Designing a minibinder against Structural protein 3

The target is Structural protein 3 from Pseudomonas phage PAJU2.

Target sequence: AKNNVVKAQGTDLYFIDPDTHVVMNAGCITSLSGIDTSIDQIETTCLNETARSYVAGLATPGTATFSINTNPQDPVHIRLLELKNAGVSLDWAVGWSDGTSAPTAVLDSSGEYDFDVPADRSWLLFEGYMNSFSFEFAQNAVVTSSIGIQVSGEPVLIPKSTS

Starting binder sequence: SRVVNYGGLFTIEVSGKTVIVTLYEFGETYEFELKKEPESEEQLEQVLEFLKVMISNLIPYKRKKNQ

This is the structural model for those sequences.
Amino acid sequence: AKNNVVKAQGTDLYFIDPDTHVVMNAGCITSLSGIDTSIDQIETTCLNETARSYVAGLATPGTATFSINTNPQDPVHIRLLELKNAGVSLDWAVGWSDGTSAPTAVLDSSGEYDFDVPADRSWLLFEGYMNSFSFEFAQNAVVTSSIGIQVSGEPVLIPKSTS
Amino acid sequence: SRVVNYGGLFTIEVSGKTVIVTLYEFGETYEFELKKEPESEEQLEQVLEFLKVMISNLIPYKRKKNQ
């Protein structure tokens, strides 16, 4: 949309705080890599087309890498550092630039909190723990951090609803 | 390497690209990396001041969580 091109160019990263169950916004990420599961690894085992359908969910999880501008007074960025140090697995939601709505956390039937994502935005959901959190200091530049997440299981893509 | 003690509350150690922070009140140690080793005393001071602020803000957060 023409007005939204001016407003939102980035992708937002959210996680659910494992202690409070509050959805936290890590902010507008500047890059995202490594979430794609490798279908090529399955094909190098010479599986036929039917077998590829059956094993698509067994792709090897990768490491997702995000970059943020780090604010030492932002409680979300401080919480991320604490959670990285704790090594806990988190639920992550990436909201695409085709919407601006935030997700909520809801209690599922098994007693665990999961994301409830709005239909007016596309989402990529995955689970994983932070395995790296680095800082870059450059002259006359903002401090940035690169956050590595070891993805577990299969990421889930939820396209924006067109109806 | 450089080790700085901030009033007995925490220490920050910078050794090459490795940063180790010790929080005495909680008995916790944080380890993380710099993208590149500080090239000057001025850059090292910039790193320490940034981390000092961040860790100083972490302490009240952890106290509130433990209430």
């Amino acid at each position: 949309a023409k007005n939204n091109v001016v407003k939102a160019q980035g992708t937002d990263l959210y996680f659910i705080d494992p202690d409070t169950h509050v959805v936290m916004n890590a902010g507008c990420i500047t890059s995202l890599s490594g979430i794609d599961t490798s279908i090529d690894q399955i094909e190098t085992t010479c599986l036929n087309e039917t077998a590829r359908s059956y094993v698509a969910g067994l792709a090897t999880p990768g490491t997702a890498t995000f970059s943020i501008n780090t604010n030492p007074q932002d409680p979300v960025h401080i919480r991320l550092l604490e959670l990285k140090n704790a090594g806990v697995s988190l639920d992550w939601a990436v909201g695409w630039s085709d919407g601006t709505s935030a997700p909520t956390a809801v209690l599922d039937s098994s007693g665990e909190y999961d994301f409830d994502v709005p239909a007016d935005r596309s989402w990529l959901l995955f689970e994983g723990y932070m395995n790296s959190f680095s800082f870059e200091f450059a002259q006359n530049a903002v401090v940035t951090s690169s956050i590595g997440i070891q993805v577990s299981g299969e990421p889930v893509l939820i396209p924006k609803s067109t109806s | 390497s450089r080790v700085v003690n901030y009033g007995g509350l925490f220490t920050i150690e910078v050794s090459g690209k490795t940063v180790i922070v010790t929080l005495y009140e909680f008995g916790e140690t944080y380890e993380f990396e710099l993208k590149k080793e500080p090239e000057s005393e001025e850059q090292l001071e910039q790193v320490l001041e940034f981390l000092k602020v961040m860790i100083s803000n972490l302490i009240p957060y952890k106290r509130k969580k433990n209430q």

All structures and binding effects described here are predicted by computation, and none has been measured.

The first design makes three replacements in the starting binder, p.Glu31Trp, p.Phe50Ser and p.Asn57Asp, and is predicted to diminish binding greatly. No reliable bound arrangement emerges, so only the old contacts offer clues. Binder Phe50 sits against target Thr70, Pro72, Phe135, Phe137 and Val143, while binder Asn57 hydrogen-bonds to the Pro72 backbone. Serine probably cannot fill that largely nonpolar patch, and aspartate lacks asparagine's hydrogen-bond donor, but neither effect is isolated. The starting binder remains the current lead.

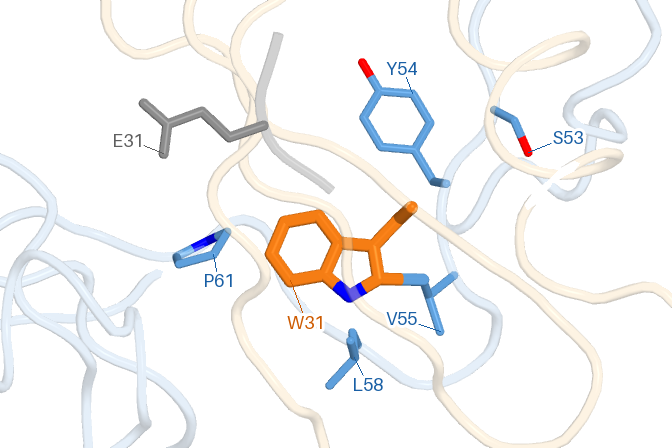
The p.Glu31Trp site with the old binder overlaid on the new pose, showing the old side chain in gray, the new in orange, and target Ser53, Tyr54, Val55, Leu58 and Pro61 in blue. In every panel, a dashed line is a polar contact in that particular model; some don't hold up in repeat predictions, and the text doesn't count them.

Combining p.Phe32Lys, p.Met54Ile and p.Lys65Asp is computed to be highly unfavorable, and the binder's placement becomes uncertain. In the current lead, Phe32 and Met54 both touch target Leu81 and Phe135, and Lys65 forms salt bridges with target Asp19 and Glu82. Placing a charge against nonpolar residues and an acid beside acids could each contribute. The set is dropped.

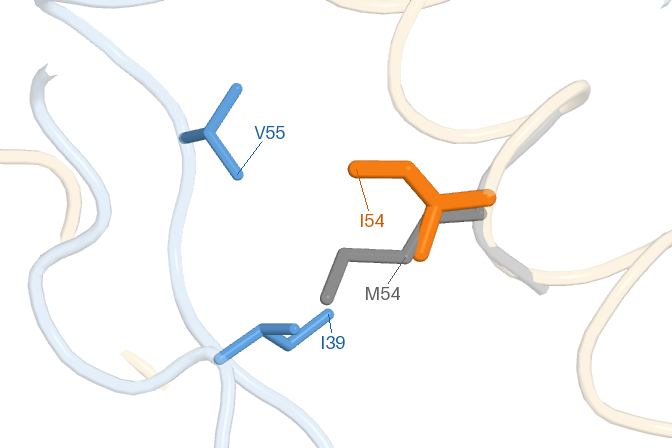
The p.Met54Ile site, with the old binder overlaid on the new pose and target Ile39 and Val55 drawn.

Together, p.Leu9Glu, p.Leu51Val and p.Lys65Arg are predicted to boost binding, making this design the current lead. Binder positions 9 and 51 have no consistent target contact before or after. Arg65 keeps the salt bridge to target Glu82, loses the one to Asp19 and stays near the like-charged Arg79. Binder Tyr61 shifts its packing from target Arg79 to Pro75 and Ile78. These contacts do not clearly explain the gain.

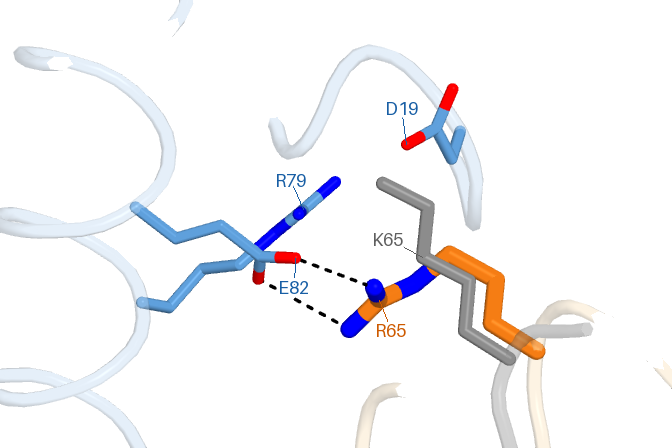
The p.Lys65Arg replacement beside target Asp19, Arg79 and Glu82.

On its own, p.Val51Phe is computed to be slightly favorable. Valine at this helix position makes no lasting contact, whereas phenylalanine reaches target Phe135 and Phe137. The larger ring plausibly helps by covering more of this aromatic surface. Phe51 is carried forward.

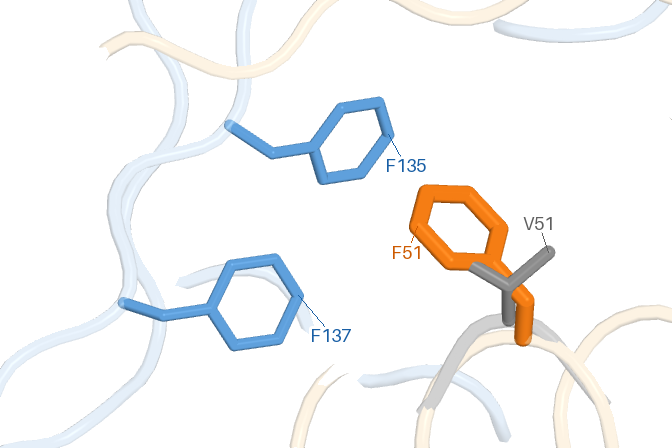
The p.Val51Phe replacement beside target Phe135 and Phe137.

Next, p.Gln46Arg is predicted to boost binding slightly. The binder's glutamine only grazes target Phe137 and Ala138. Arginine lies against Phe137 and hydrogen-bonds to the backbone of Ala138 and Ala141, suggesting that a long side chain tipped with several donors suits this target loop. Arg46 joins the current lead.

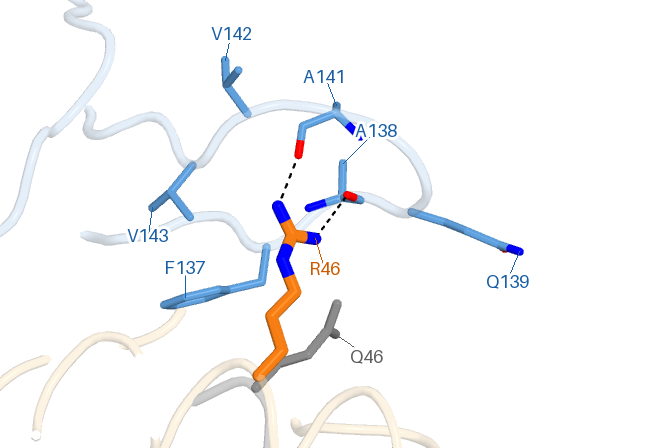
The p.Gln46Arg replacement with target Phe137, Ala138, Gln139, Ala141, Val142 and Val143.

The design with p.Phe50Met is computed to be strongly unfavorable. Methionine still meets target Thr70, Pro72, Phe135 and Phe137 but misses Val143, and neighboring binder Phe51 loses contact with Phe137. New contacts elsewhere, from binder Gln43, Met54 and Arg65, do not compensate. Hydrophobicity alone seems insufficient here: the broad, rigid ring probably fits in a way that a flexible chain cannot. Phe50 stays.

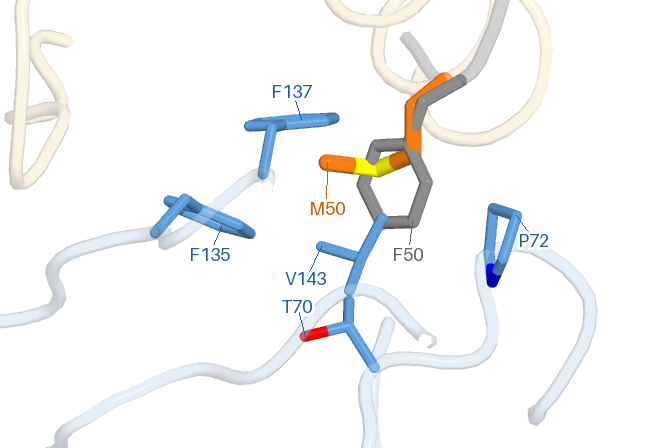
The p.Phe50Met replacement among target Thr70, Pro72, Phe135, Phe137 and Val143.

Further along the helix, p.Leu58Arg is predicted to diminish binding. Arginine touches target Ile78 and Glu82, as leucine does, yet forms no salt bridge. Meanwhile, binder Lys62 loses its bridge to Glu82, and binder Phe32 loses contact with target Leu81. The added charge may disturb an existing pairing without supplying a substitute. The current lead is unchanged.

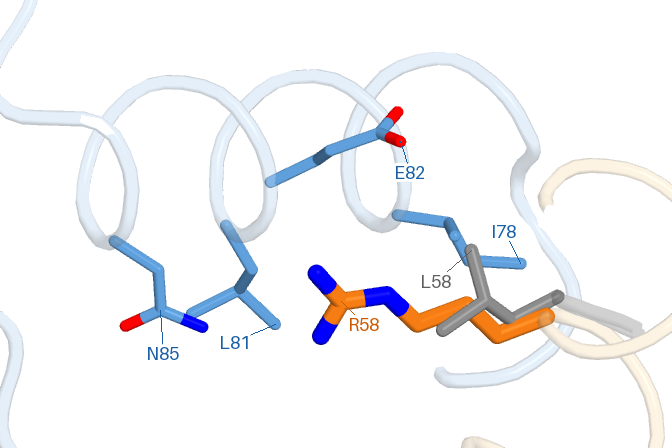
The p.Leu58Arg replacement with target Ile78, Leu81, Glu82 and Asn85.

At the same position, p.Leu58His is computed to be unfavorable. Histidine retains contact with target Ile78 and hydrogen-bonds to Glu82, but binder Tyr30 and Met54 lose their packing against target Asn85 and Leu81, respectively. An added hydrogen bond need not improve an interface. Both results suggest that nonpolar leucine better preserves the surrounding fit, and it is retained.

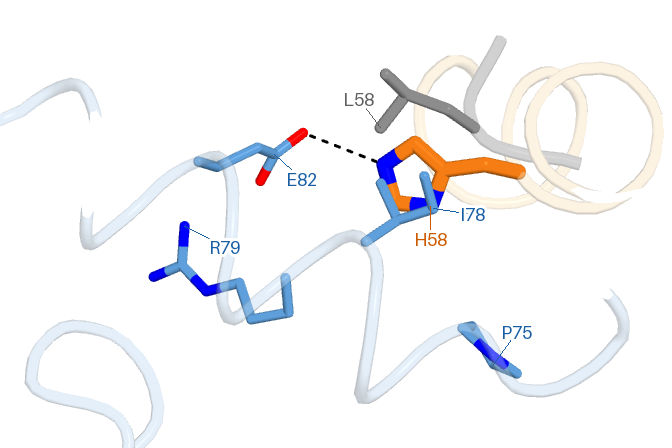
The p.Leu58His replacement with target Pro75, Ile78, Arg79 and Glu82.

A design carrying p.Leu34Ser, p.Arg46Val and p.Met54Asn is predicted to diminish binding sharply, and yields no dependable model of the complex. In the current lead, Leu34 and Arg46 rest on target Phe137, and Met54 on target Pro72 and Leu81. Serine and asparagine would offer less nonpolar surface, while valine's side chain cannot hydrogen-bond to the target loop. Any of these could matter, and none is kept.

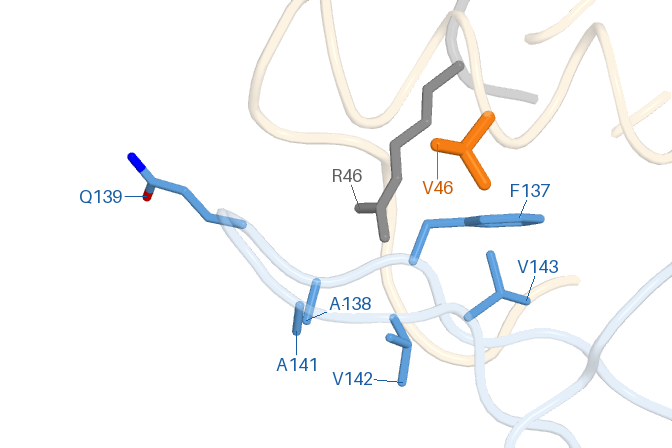
The p.Arg46Val replacement with target Phe137, Ala138, Gln139, Ala141, Val142 and Val143.

The combination of p.Glu31Asp, p.Phe32Leu and p.Arg65Lys is computed to be favorable and becomes the current lead. Binder position 31 remains at the fringe of the interface, Leu32 keeps contact with target Leu81 but not Phe135, and Lys65 recovers the salt bridge to target Asp19. Binder Tyr30, Met54 and Tyr61 gain packing against target Leu81, Ile78 and Glu82, respectively. Better charge pairing and a closer fit may both help, though no single replacement can be credited.

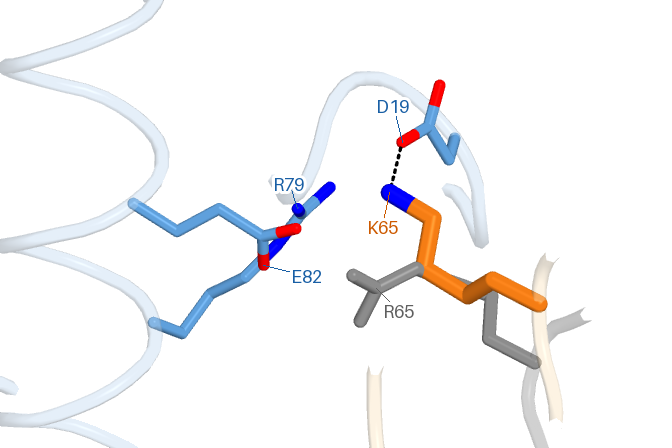
The p.Arg65Lys replacement beside target Asp19, Arg79 and Glu82.

Introducing p.Lys35Ser, p.Phe51Leu and p.Met54Phe is computed to be probably unfavorable. Binder Ser35 preserves the backbone hydrogen bond to target Phe135, though not the packing against it. Binder Phe54 reaches further than methionine, adding target Thr70, His77 and Phe135, but binder Leu51 no longer touches Phe137. That loss could matter, given the earlier slight benefit of a ring at position 51. The current lead stands.

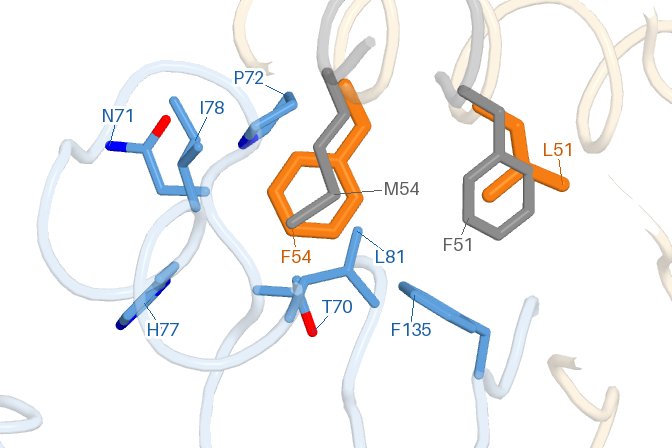
The p.Met54Phe and p.Phe51Leu replacements with target Thr70, Asn71, Pro72, His77, Ile78, Leu81 and Phe135.

Taken alone, p.Lys35Ala is predicted to leave binding about the same. Alanine stops packing against target Phe135 but keeps the backbone hydrogen bond to it and the contact with Glu136. Elsewhere, binder Asn57 loses its hydrogen bond to target Pro72. Position 35 appears to contribute mainly through its backbone, with little need for lysine's length or charge. This design does not displace the current lead.

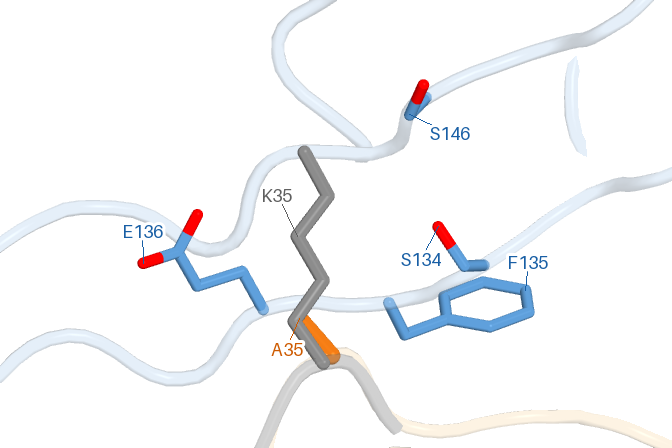
The p.Lys35Ala replacement with target Ser134, Phe135, Glu136 and Ser146.

With p.Phe51Trp, p.Met54His and p.Tyr61His, the design is computed to be highly unfavorable, and the binder cannot be placed with confidence. Tryptophan may be too bulky beside target Phe135 and Phe137, and histidine too polar for Pro72, Ile78 and Leu81. Binder Tyr61's contacts with target Arg79 and Glu82 are also at risk. These possibilities cannot be separated, and the set is discarded.

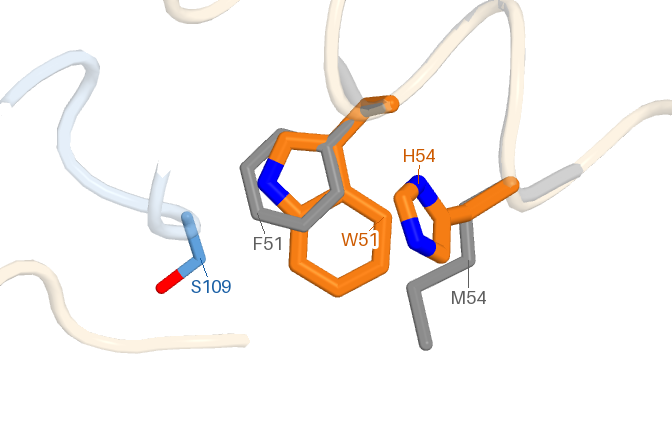
The p.Met54His and p.Phe51Trp sites, with the old binder overlaid on the new pose and target Ser109 drawn.

The strand replacement p.Thr29Ile is predicted to diminish binding, though with some doubt. Threonine and isoleucine both merely brush target Asn85, so the contacts offer no explanation. The current lead keeps Thr29.

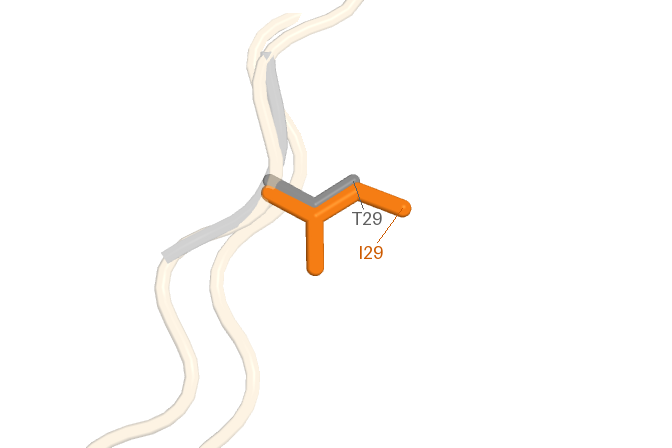
The p.Thr29Ile replacement, with no target residue near enough to draw.

Joining p.Thr29Ile with p.Lys35Pro and p.Arg46Lys is computed to be unfavorable. Binder Ile29 now makes a backbone hydrogen bond to target Asn85. However, proline has no backbone amide hydrogen, and binder position 35 loses its hydrogen bond to target Phe135. Binder Lys46 still bonds to target Ala138 but gives up Ala141 and Phe137. Either loss is a plausible cause, and Ile29 may contribute too. None is adopted.

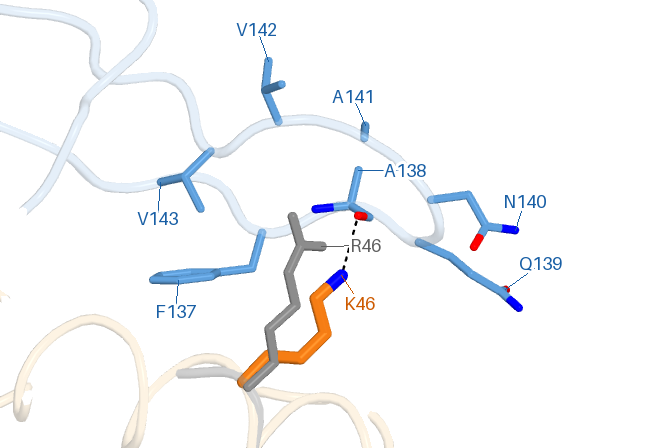
The p.Arg46Lys replacement beside the target loop from Phe137 to Val143.

By itself, p.Met54Phe is computed to be roughly neutral. The ring retains methionine's contacts with target Pro72, Ile78 and Leu81 and adds His77 and Phe135, while binder Leu58 loses contact with target Glu82. Touching more residues evidently guarantees no gain. The result also suggests that the probable setback in the earlier Phe54 design involves Ser35 or Leu51. Met54 stays.

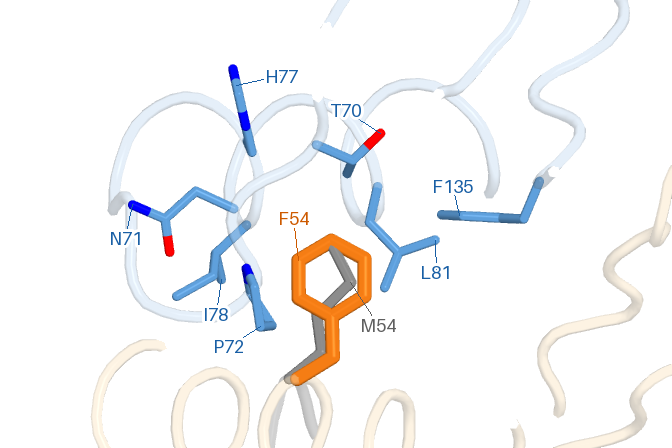
The p.Met54Phe replacement among target Thr70, Asn71, Pro72, His77, Ile78, Leu81 and Phe135.

The replacements p.Lys35Arg, p.Leu58Tyr and p.Lys62Tyr are together predicted to diminish binding. Binder Arg35 gains a salt bridge to target Glu136, and binder Tyr58 hydrogen-bonds to target Glu82, but position 62 loses its salt bridge to that residue. Binder Tyr30 and Met54 also lose contact with target Leu81. As in the other designs that replace Leu58, disturbed neighboring contacts may outweigh the new ones. The current lead is retained.

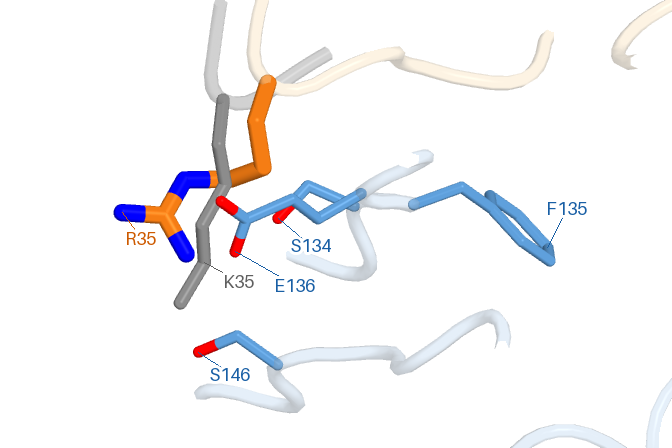
The p.Lys35Arg replacement with target Ser134, Phe135, Glu136 and Ser146.

A design combining p.Lys35Ala, p.Glu39Gln and p.Pro60Glu is predicted to boost binding and becomes the current lead. Binder Ala35 keeps its backbone hydrogen bond to target Phe135, and binder Met54 gains contact with that residue. Since Ala35 alone is neutral, the gain likely depends on position 39, position 60 or both, although neither consistently touches the target. Removing a proline might steady the binder helix, but the contacts do not establish this.

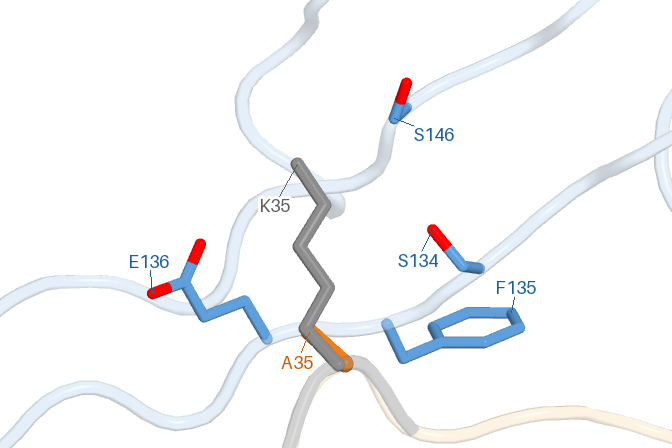
The p.Lys35Ala replacement beside target Ser134, Phe135, Glu136 and Ser146.

This design is the best overall, with a confidently modelled interface and predicted binding far better than that of the starting binder. Relative to the start, it carries p.Leu9Glu, p.Glu31Asp, p.Phe32Leu, p.Lys35Ala, p.Glu39Gln, p.Gln46Arg, p.Leu51Phe and p.Pro60Glu.

Final binder sequence: SRVVNYGGEFTIEVSGKTVIVTLYEFGETYDLELAKEPQSEEQLERVLEFFKVMISNLIEYKRKKNQ

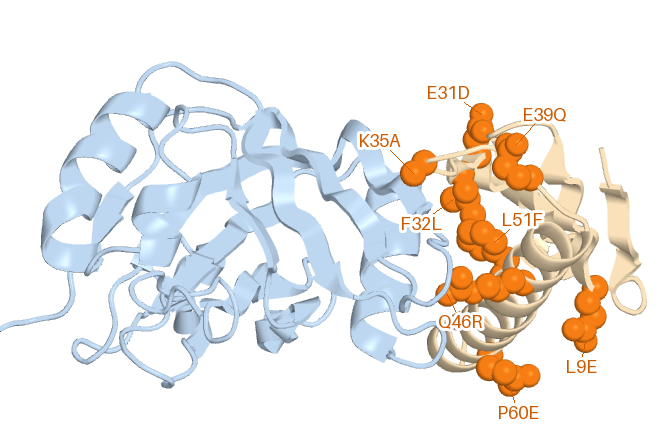
The whole final complex, with the target in pale blue, the binder in pale orange and side chains that differ from the start as orange spheres.

For this target, the predictions favor a binder helix that covers the nonpolar surface formed by target Pro72, Ile78, Leu81, Phe135 and Phe137. The clearest preference is for phenylalanine at binder position 50, where even methionine is very costly. Phenylalanine at 51 adds a little, position 54 accepts methionine or phenylalanine, and leucine at 58 fares better than arginine or histidine. Binder Tyr30, Leu34, Val47, Val53, Asn57 and Tyr61 also line the interface, though none is tested alone.

Around this core, the predictions favor arginine at binder position 46, reaching the backbone of target Ala138 and Ala141. The best design also preserves backbone hydrogen bonds from binder positions 33 and 35 to target Phe135, with alanine sufficient at 35, and salt bridges from lysines at 62 and 65 to target Glu82. Combined replacements give less direct reasons to avoid proline at 35, an acid at 65, and polar or charged side chains at 32, 34, 50 and 54. Throughout, the predictions tend to favor additions that leave the existing packing and charge pairs in place over new contacts that come at their expense.